# Designing a minibinder against archaeal ribosomal protein eL18

The target is the archaeal large ribosomal subunit protein eL18.

Target sequence: MDAKADPTNPVLRETIEFLKEQDAPIWNEVAENLGKVNRQRPEVNLSDLERVAEDGETVIIPGKVLGSGRLTKELDVAAFKASTGAREQIEEDGEFMFIRDLVEENPEGSKVRIVK

Starting binder: QGLGEEKAKEAIRKLRLAFEQYLKDKENGKADEEEFKAVQKAYQEASVILSDEEMDKIFKELEERLKKQQ

Computed backbone of the complex, before any changes:
Amino acid sequence: MDAKADPTNPVLRETIEFLKEQDAPIWNEVAENLGKVNRQRPEVNLSDLERVAEDGETVIIPGKVLGSGRLTKELDVAAFKASTGAREQIEEDGEFMFIRDLVEENPEGSKVRIVK
Amino acid sequence: QGLGEEKAKEAIRKLRLAFEQYLKDKENGKADEEEFKAVQKAYQEASVILSDEEMDKIFKELEERLKKQQ
Repeated sequence: MDAKADPTNPVLRETIEFLKEQDAPIWNEVAENLGKVNRQRPEVNLSDLERVAEDGETVIIPGKVLGSGRLTKELDVAAFKASTGAREQIEEDGEFMFIRDLVEENPEGSKVRIVK
Repeated sequence: QGLGEEKAKEAIRKLRLAFEQYLKDKENGKADEEEFKAVQKAYQEASVILSDEEMDKIFKELEERLKKQQ
């Protein structure tokens, strides 16, 4: 189902525009998910990451990462938004970054997994 | 008590300054990644304190103000 996103948030809009300018197809998929209406945009808890991600992985959440649950794995996590609790837990063993940071570090999107 | 309001005012001020500078430079073809990262960081900090509706109002106000100065 096509998202009828009308992002009034200019930070979101600029992020989507940036992603659409990138060559690797993963970034277009991230942009499509970010462009969904607010209620449909992904929100992922730390417990979800603990369950599905592998230790040492790089994951990108095209939405918000929330601090519910316990994350014990070493992950590099990129997201559009993060709660303070989520960011703190991720930083205990891994790294949190904004989506543009990840694209700059890994323009090809190699071994990046979308979690939504 | 008043600490929450002061933190919100400071977050709004930071976001406003970063966003205004970014848009001004983008309009002139001078914006770079560092400036957008500053906007993103300020946005993230404000979003912990402010609701999505409050953030939308601030952005609408800022964009309208900048349009009128063109």

All structures and binding effects here are computed estimates that only experiments could confirm.

## Helix 2 and its neighbours

The first mutant is K14R/Q44N. Binder K14, in helix 1, has no lasting target contact; Q44, in helix 2, hydrogen-bonds to the backbone of target A82 and lies against A82 and F98. Predicted binding holds, and the starting design remains the baseline. The shorter N44 keeps only the F98 contact, so the backbone bond appears dispensable here.

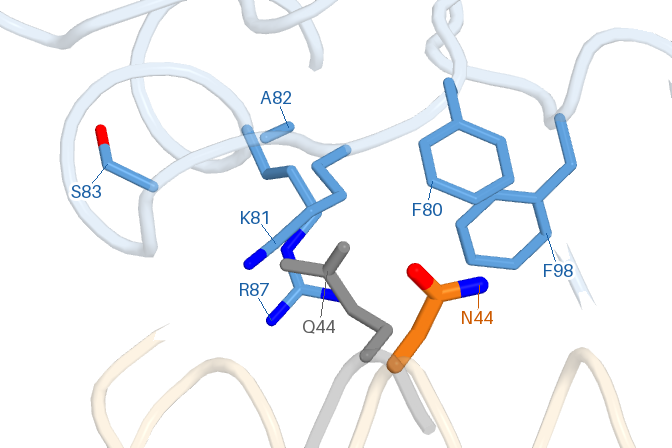
Q44N near target A82 and F98, with the old side chain gray, the new one orange and target residues blue. Dashes in these pictures mark polar contacts in a single prediction; the text counts only contacts that most of the models share.

Q40N/Y43I alters helix 2, where Q40 rests on target F98, and Y43 hydrogen-bonds to target N9 while covering V11, F80 and K81. Against the baseline, predicted binding is weaker. The mutant cannot be placed reliably on the target, and either mutation could be responsible.

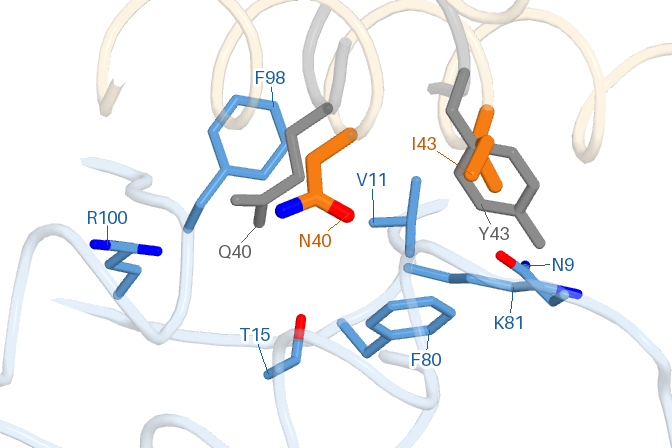
Y43I and Q40N among target N9, V11, F80, K81 and F98.

In F19Y/D56N, binder F19 of helix 1 sits on target P10, while D56 of helix 3 grazes target T8 and N9. The predicted advantage goes to the mutant, which becomes the baseline. Y19 preserves the ring against proline, and N56 only brushes N9. Salt bridges to target E17 and R13 disappear, so the contacts do not explain the gain.

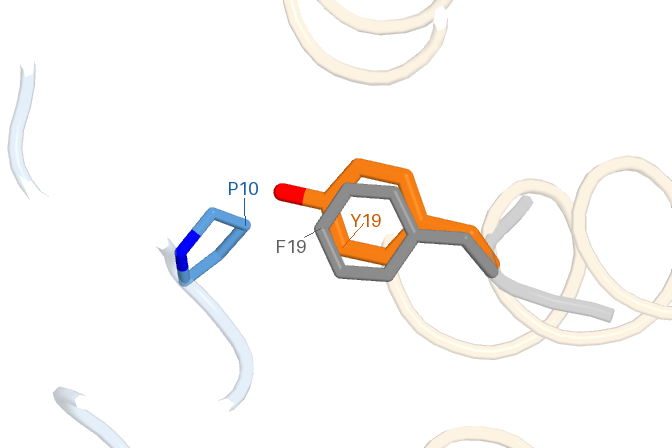
F19Y beside target P10.

E6I/I12T changes helix 1 residues that make no consistent target contact. In the model, this mutant behaves as a binder equivalent to the baseline, which stays. Neither new side chain engages the target, probably explaining the tie.

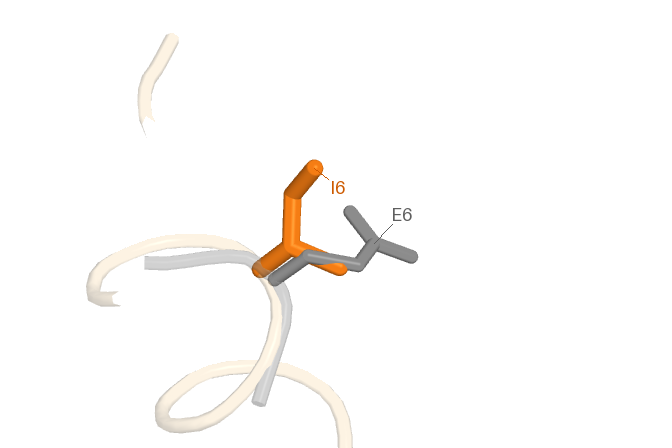
E6I, with the old binder laid onto the new pose and no target residue close enough to draw.

## The surface around target P10, V11 and F98

E33Q/F36D returns to helix 2. E33 forms a salt bridge with target R100, and F36 nestles against target V11, E14 and R100. With these mutations, the binder likely ranks far below the baseline. No dependable binding geometry emerges. Aspartate plausibly fails because it removes a broad nonpolar surface and brings negative charge near E14, though E33Q may contribute.

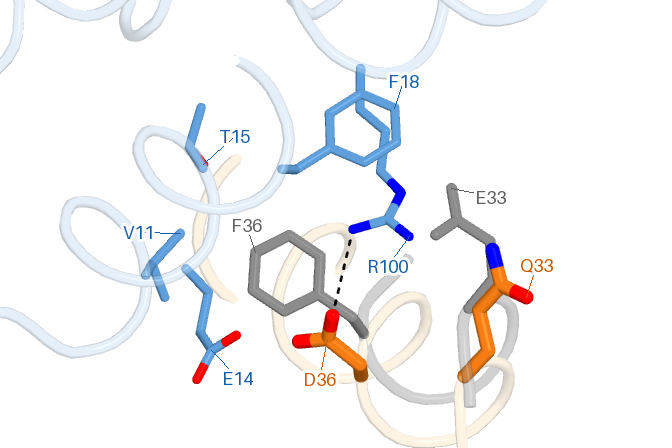
F36D and E33Q near target V11, E14 and R100.

Y19K/K41A replaces the binder ring on target P10 and a helix 2 lysine that skims target F98. Predicted affinity is severely compromised. The model finds no convincing complex. Losing the ring is the likelier cause, since flexible, charged lysine offers proline no flat face, but the mutations are not separated.

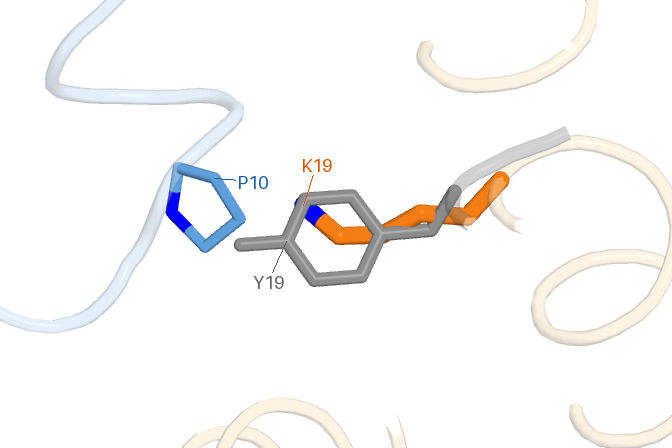
Y19K beside target P10.

In Q40Y/F59I, binder Q40 lightly touches target V11, T15, F98 and R100, while F59, in helix 3, covers target P10 and V11. Predicted binding worsens. Y40 settles against V11 and F98, and new salt bridges reach target R87 and K64. However, I59 only grazes target T8 and P10, and binder F36 loses V11. The additions apparently cannot repay the lost aromatic packing.

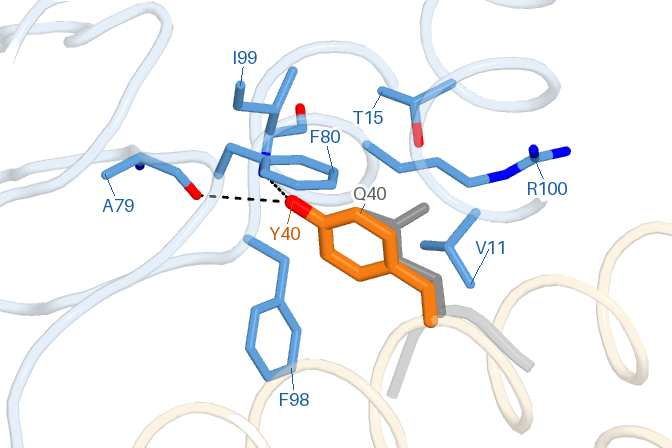
Q40Y among target V11, T15, F98 and R100.

D52N/E63Y changes helix 3, where D52 pairs with target K81 and E63 brushes target P10. The mutant is predicted to bind more weakly than the baseline. Its placement is uncertain. Neutralizing D52 forfeits a salt bridge, a possible cost, although the bulky tyrosine could also matter.

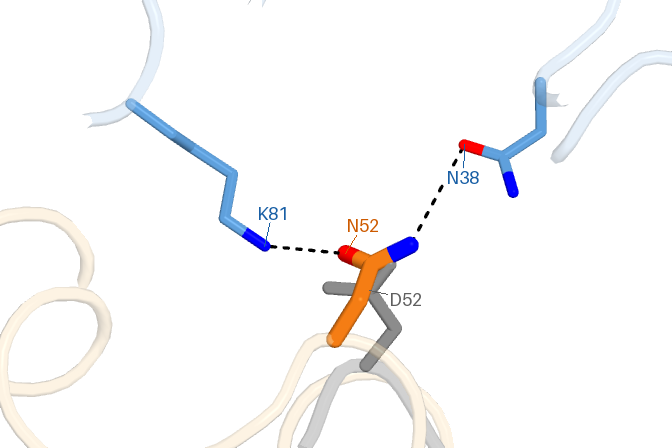
D52N near target N38 and K81.

F36D/E63S again replaces the binder ring against target V11, E14 and R100, now alongside the glutamate at the edge of P10. The baseline has a large predicted advantage. Again no reliable complex forms in the model. The same result with different partner mutations points toward F36D as the cause.

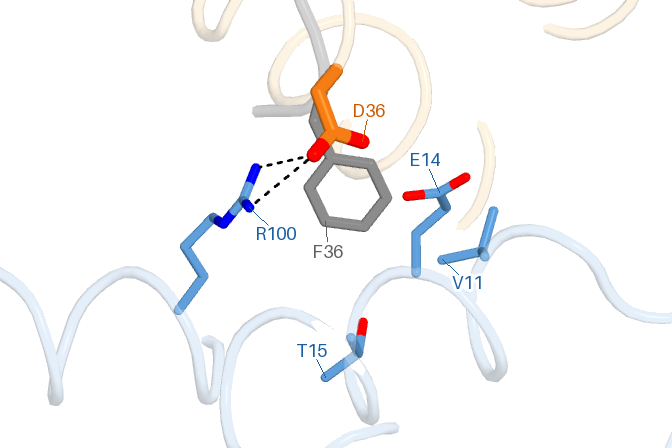
F36D amid target V11, E14, T15 and R100.

K26R/Q40I/S47L/E63R spans all three helices. Binder K26 forms a salt bridge with target E14; Q40, S47 and E63 only skim the target, around F98, K81 and P10 respectively. The modelled mutant behaves as a badly compromised binder. Without a trustworthy structure, the loss cannot be assigned to any one mutation.

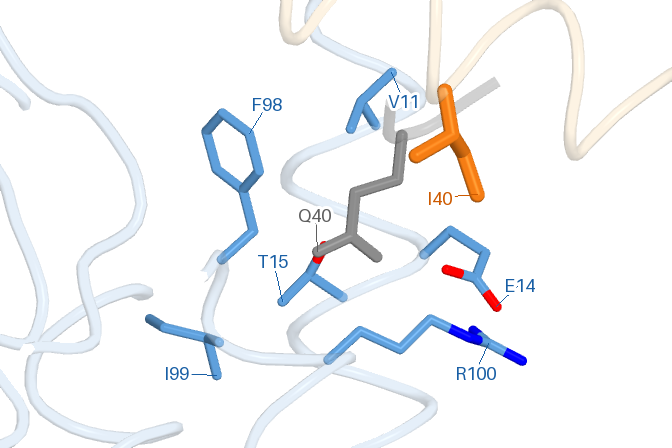
Q40I near target V11, T15, F98 and R100.

## Polar contacts along helix 2

Next comes K41E/Y43N/Q44N/D52E. Binder K41 grazes target F98 and Q44 rests on it; Y43 hydrogen-bonds to target N9 and covers V11, F80 and K81; D52 pairs with K81. The mutant likely ranks above the baseline as a binder, and replaces it.

E41 forms a salt bridge with target R87 and lies against F98. N43 retains N9 and V11, N44 hydrogen-bonds to the A82 backbone, and E52 trades K81 for a hydrogen bond to target N38. Binder E63 also regains its bridge to target R13. Turning a like charge near R87 into an opposite one plausibly helps, but the credit belongs to the set, particularly as Q44N earlier featured in a tie.

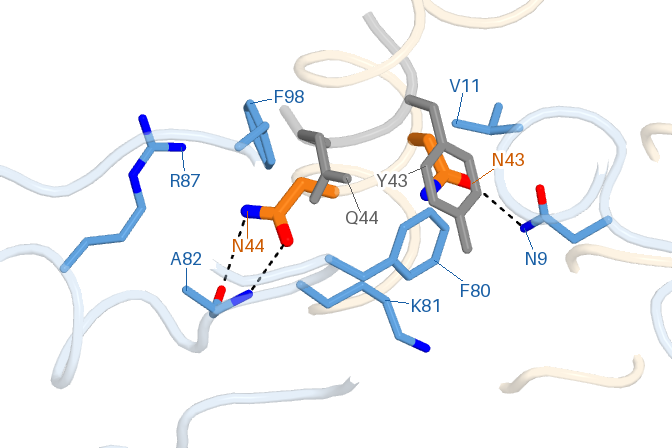
Y43N and Q44N near target N9, V11, A82 and F98.

In E33R/V48N, binder E33 now lies against the like-charged target E104, and V48 makes slight contact with target A82 and T84. Predicted affinity is improved, and both mutations are carried forward. R33 forms a salt bridge with E104, while N48 hydrogen-bonds to target K64 and the A82 backbone. Relieving repulsion and supplying a polar partner could each contribute.

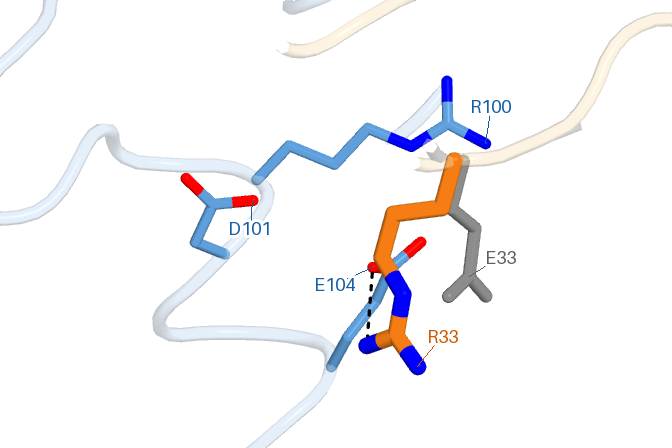
E33R beside target R100, D101 and E104.

F36Y/E41M/N56S/F59V alters helices 2 and 3. Binder F36 contacts target E14 and R100, E41 pairs with R87 and touches F98, N56 rests on T8, and F59 covers N9, P10 and V11. Predicted binding worsens sharply. Y36 keeps its packing and adds hydrogen bonds to target T15, but M41 loses the salt bridge, S56 leaves the target, and V59 retains only P10. These losses probably outweigh the new bonds.

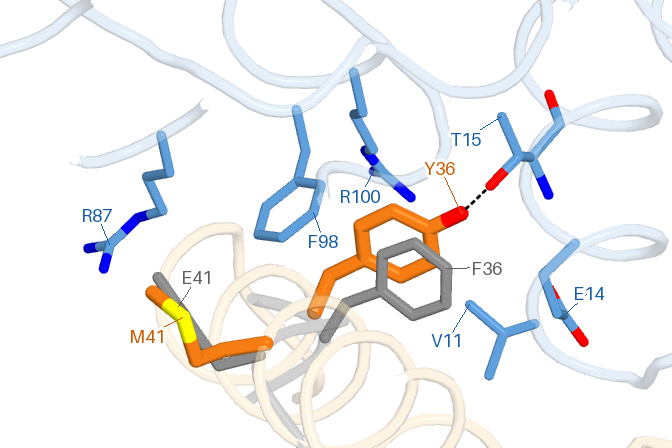
F36Y and E41M near target E14, T15, R87 and F98.

K26A/N43A trims the binder lysine paired with target E14 and the asparagine that hydrogen-bonds to target N9 and touches V11. Predicted binding is equivalent to the baseline's, and neither mutation is kept. A26 loses contact and A43 only brushes V11. Both polar interactions seem expendable, although new bridges from binder R33 and K37 to target D101 may compensate.

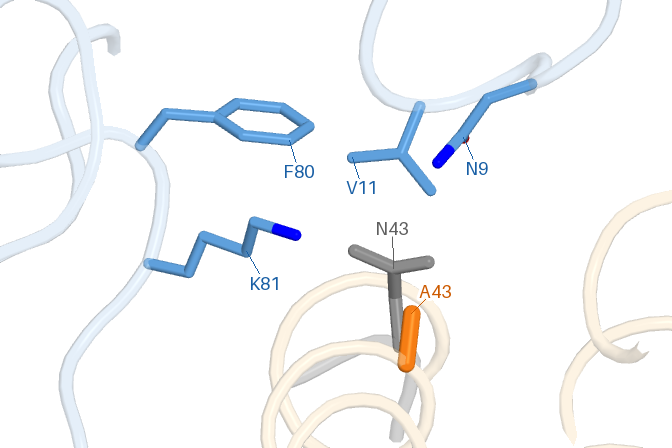
N43A near target N9, V11, F80 and K81.

## Helix 3 and the interface rim

In Y19H/E52Y, binder Y19 sits on target P10 and E52 hydrogen-bonds to target N38. The predicted advantage lies with the baseline. H19 still meets P10, and Y52 lies against N38 without the hydrogen bond. That missing bond, or the smaller, more polar ring on proline, may explain the decline despite added bridges to target D101.

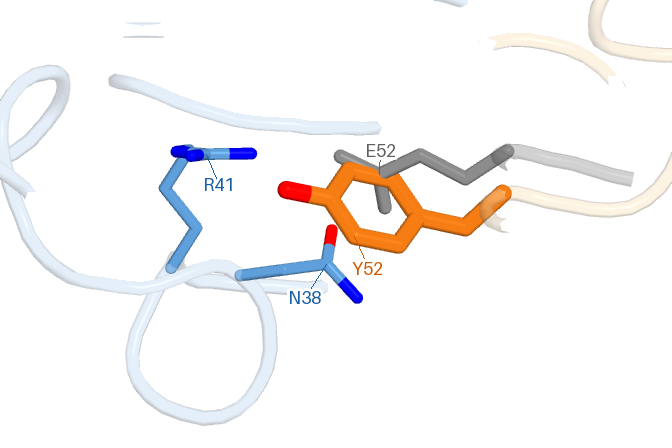
E52Y beside target N38 and R41.

K37F/N43S/N56L/E63K replaces binder residues that contact target D101, N9 and V11, T8, and R13 respectively, the last through a salt bridge. The mutant behaves computationally as the baseline's equal and is not adopted. F37 spreads over target R100 and D101, and L56 over T8 and N9, while S43 gives up its hydrogen bond and K63 faces the like-charged R13. Added packing may offset the polar losses.

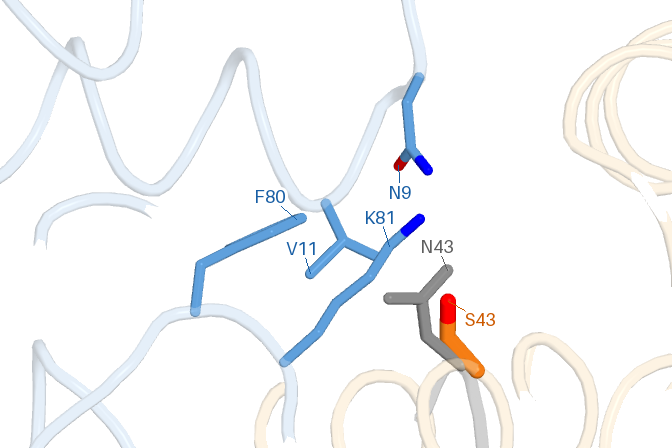
N43S near target N9, V11, F80 and K81.

In R33H/V39I/N44I/F59S, binder R33 pairs with target E104, V39 grazes V11, N44 bonds to the A82 backbone and touches F98, and F59 covers N9, P10 and V11. This mutant likely ranks far below the baseline as a binder. H33 hydrogen-bonds to target D101 and E104 in place of the salt bridge. I39 meets V11, and I44 gains packing on target K81, A82 and F96 but loses its hydrogen bond. S59 hardly reaches the target. Shrinking F59 again accompanies a loss, which makes it a suspect.

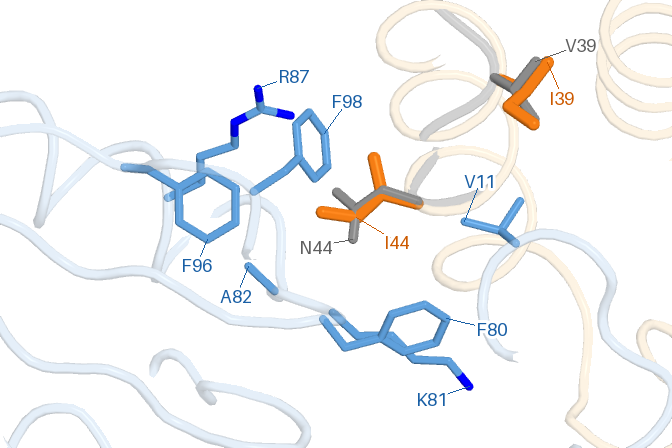
N44I and V39I among target V11, K81, A82, F96 and F98.

E27L/Q69E changes residues in helices 1 and 3, neither in sustained contact with the target. Predicted affinity is improved, making this the baseline. The new side chains also stay clear of the target. Binder R33 gains a salt bridge to target D101, but any effect is indirect and the contacts leave its origin unclear.

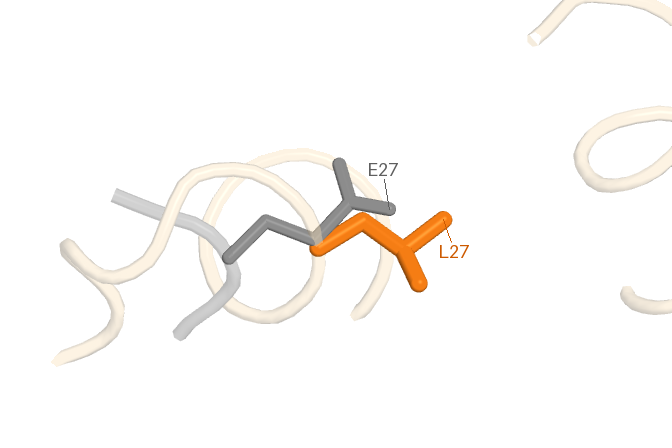
E27L, with no target residue close enough to draw.

In Q40E/M55V, binder Q40 rests on target F98, and M55 of helix 3 has no regular target partner. Predicted binding holds, so the baseline stands. E40 keeps the F98 contact, probably because it resembles glutamine in shape, and V55 merely brushes target N9.

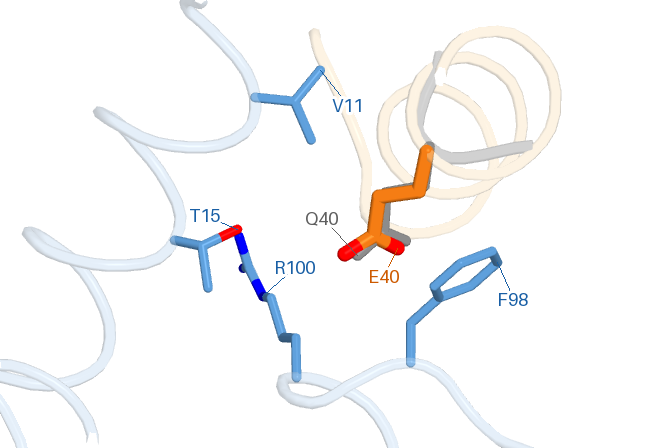
Q40E near target V11, T15, F98 and R100.

## What eL18 asks of a binder

The best design carries F19Y/E27L/E33R/K41E/Y43N/Q44N/V48N/D52E/D56N/Q69E. It is predicted to bind far better than the start, with a confidently modelled interface.

Final binder: QGLGEEKAKEAIRKLRLAYEQYLKDKLNGKADREEFKAVQEANNEASNILSEEEMNKIFKELEERLKKEQ

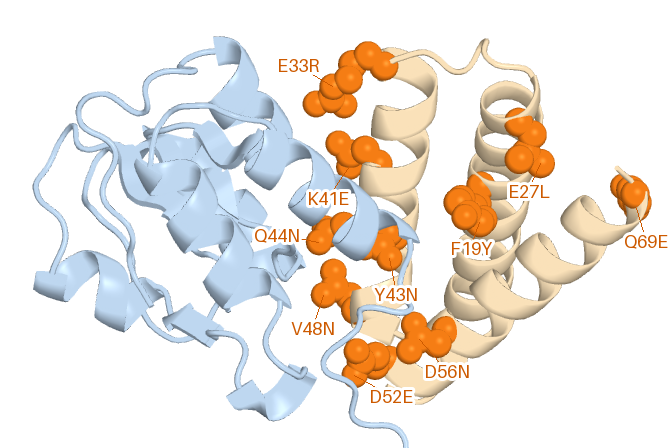
The final complex, with the target pale blue, the binder pale orange and side chains that differ from the start as orange spheres.

The predictions favor aromatic side chains on the target's N-terminal region: binder Y19 on P10, F59 on N9 and P10, and F36 against V11, E14 and R100. Binder Y22, never mutated, hydrogen-bonds to target E14.

Around these rings, the predictions favor matched charges and well-placed polar groups. Binder R33 and K37 face the acidic patch of target D101 and E104, and binder E41 meets target R87. Binder N44 and N48 bond to the target's A82 backbone, N48 also reaches target K64, and E52 bonds to target N38. Binder position 40 suits glutamine or glutamate against target F98. Position 43 accepts small residues, and the salt bridges of binder K26 and E63 appear negotiable.

The changes to avoid, on these predictions, are aspartate at binder position 36, lysine at 19 and smaller nonaromatic residues at 59. Added contacts elsewhere do not rescue the mutants that shrink F59. Because every mutant combines mutations, these preferences are inferences rather than isolated effects.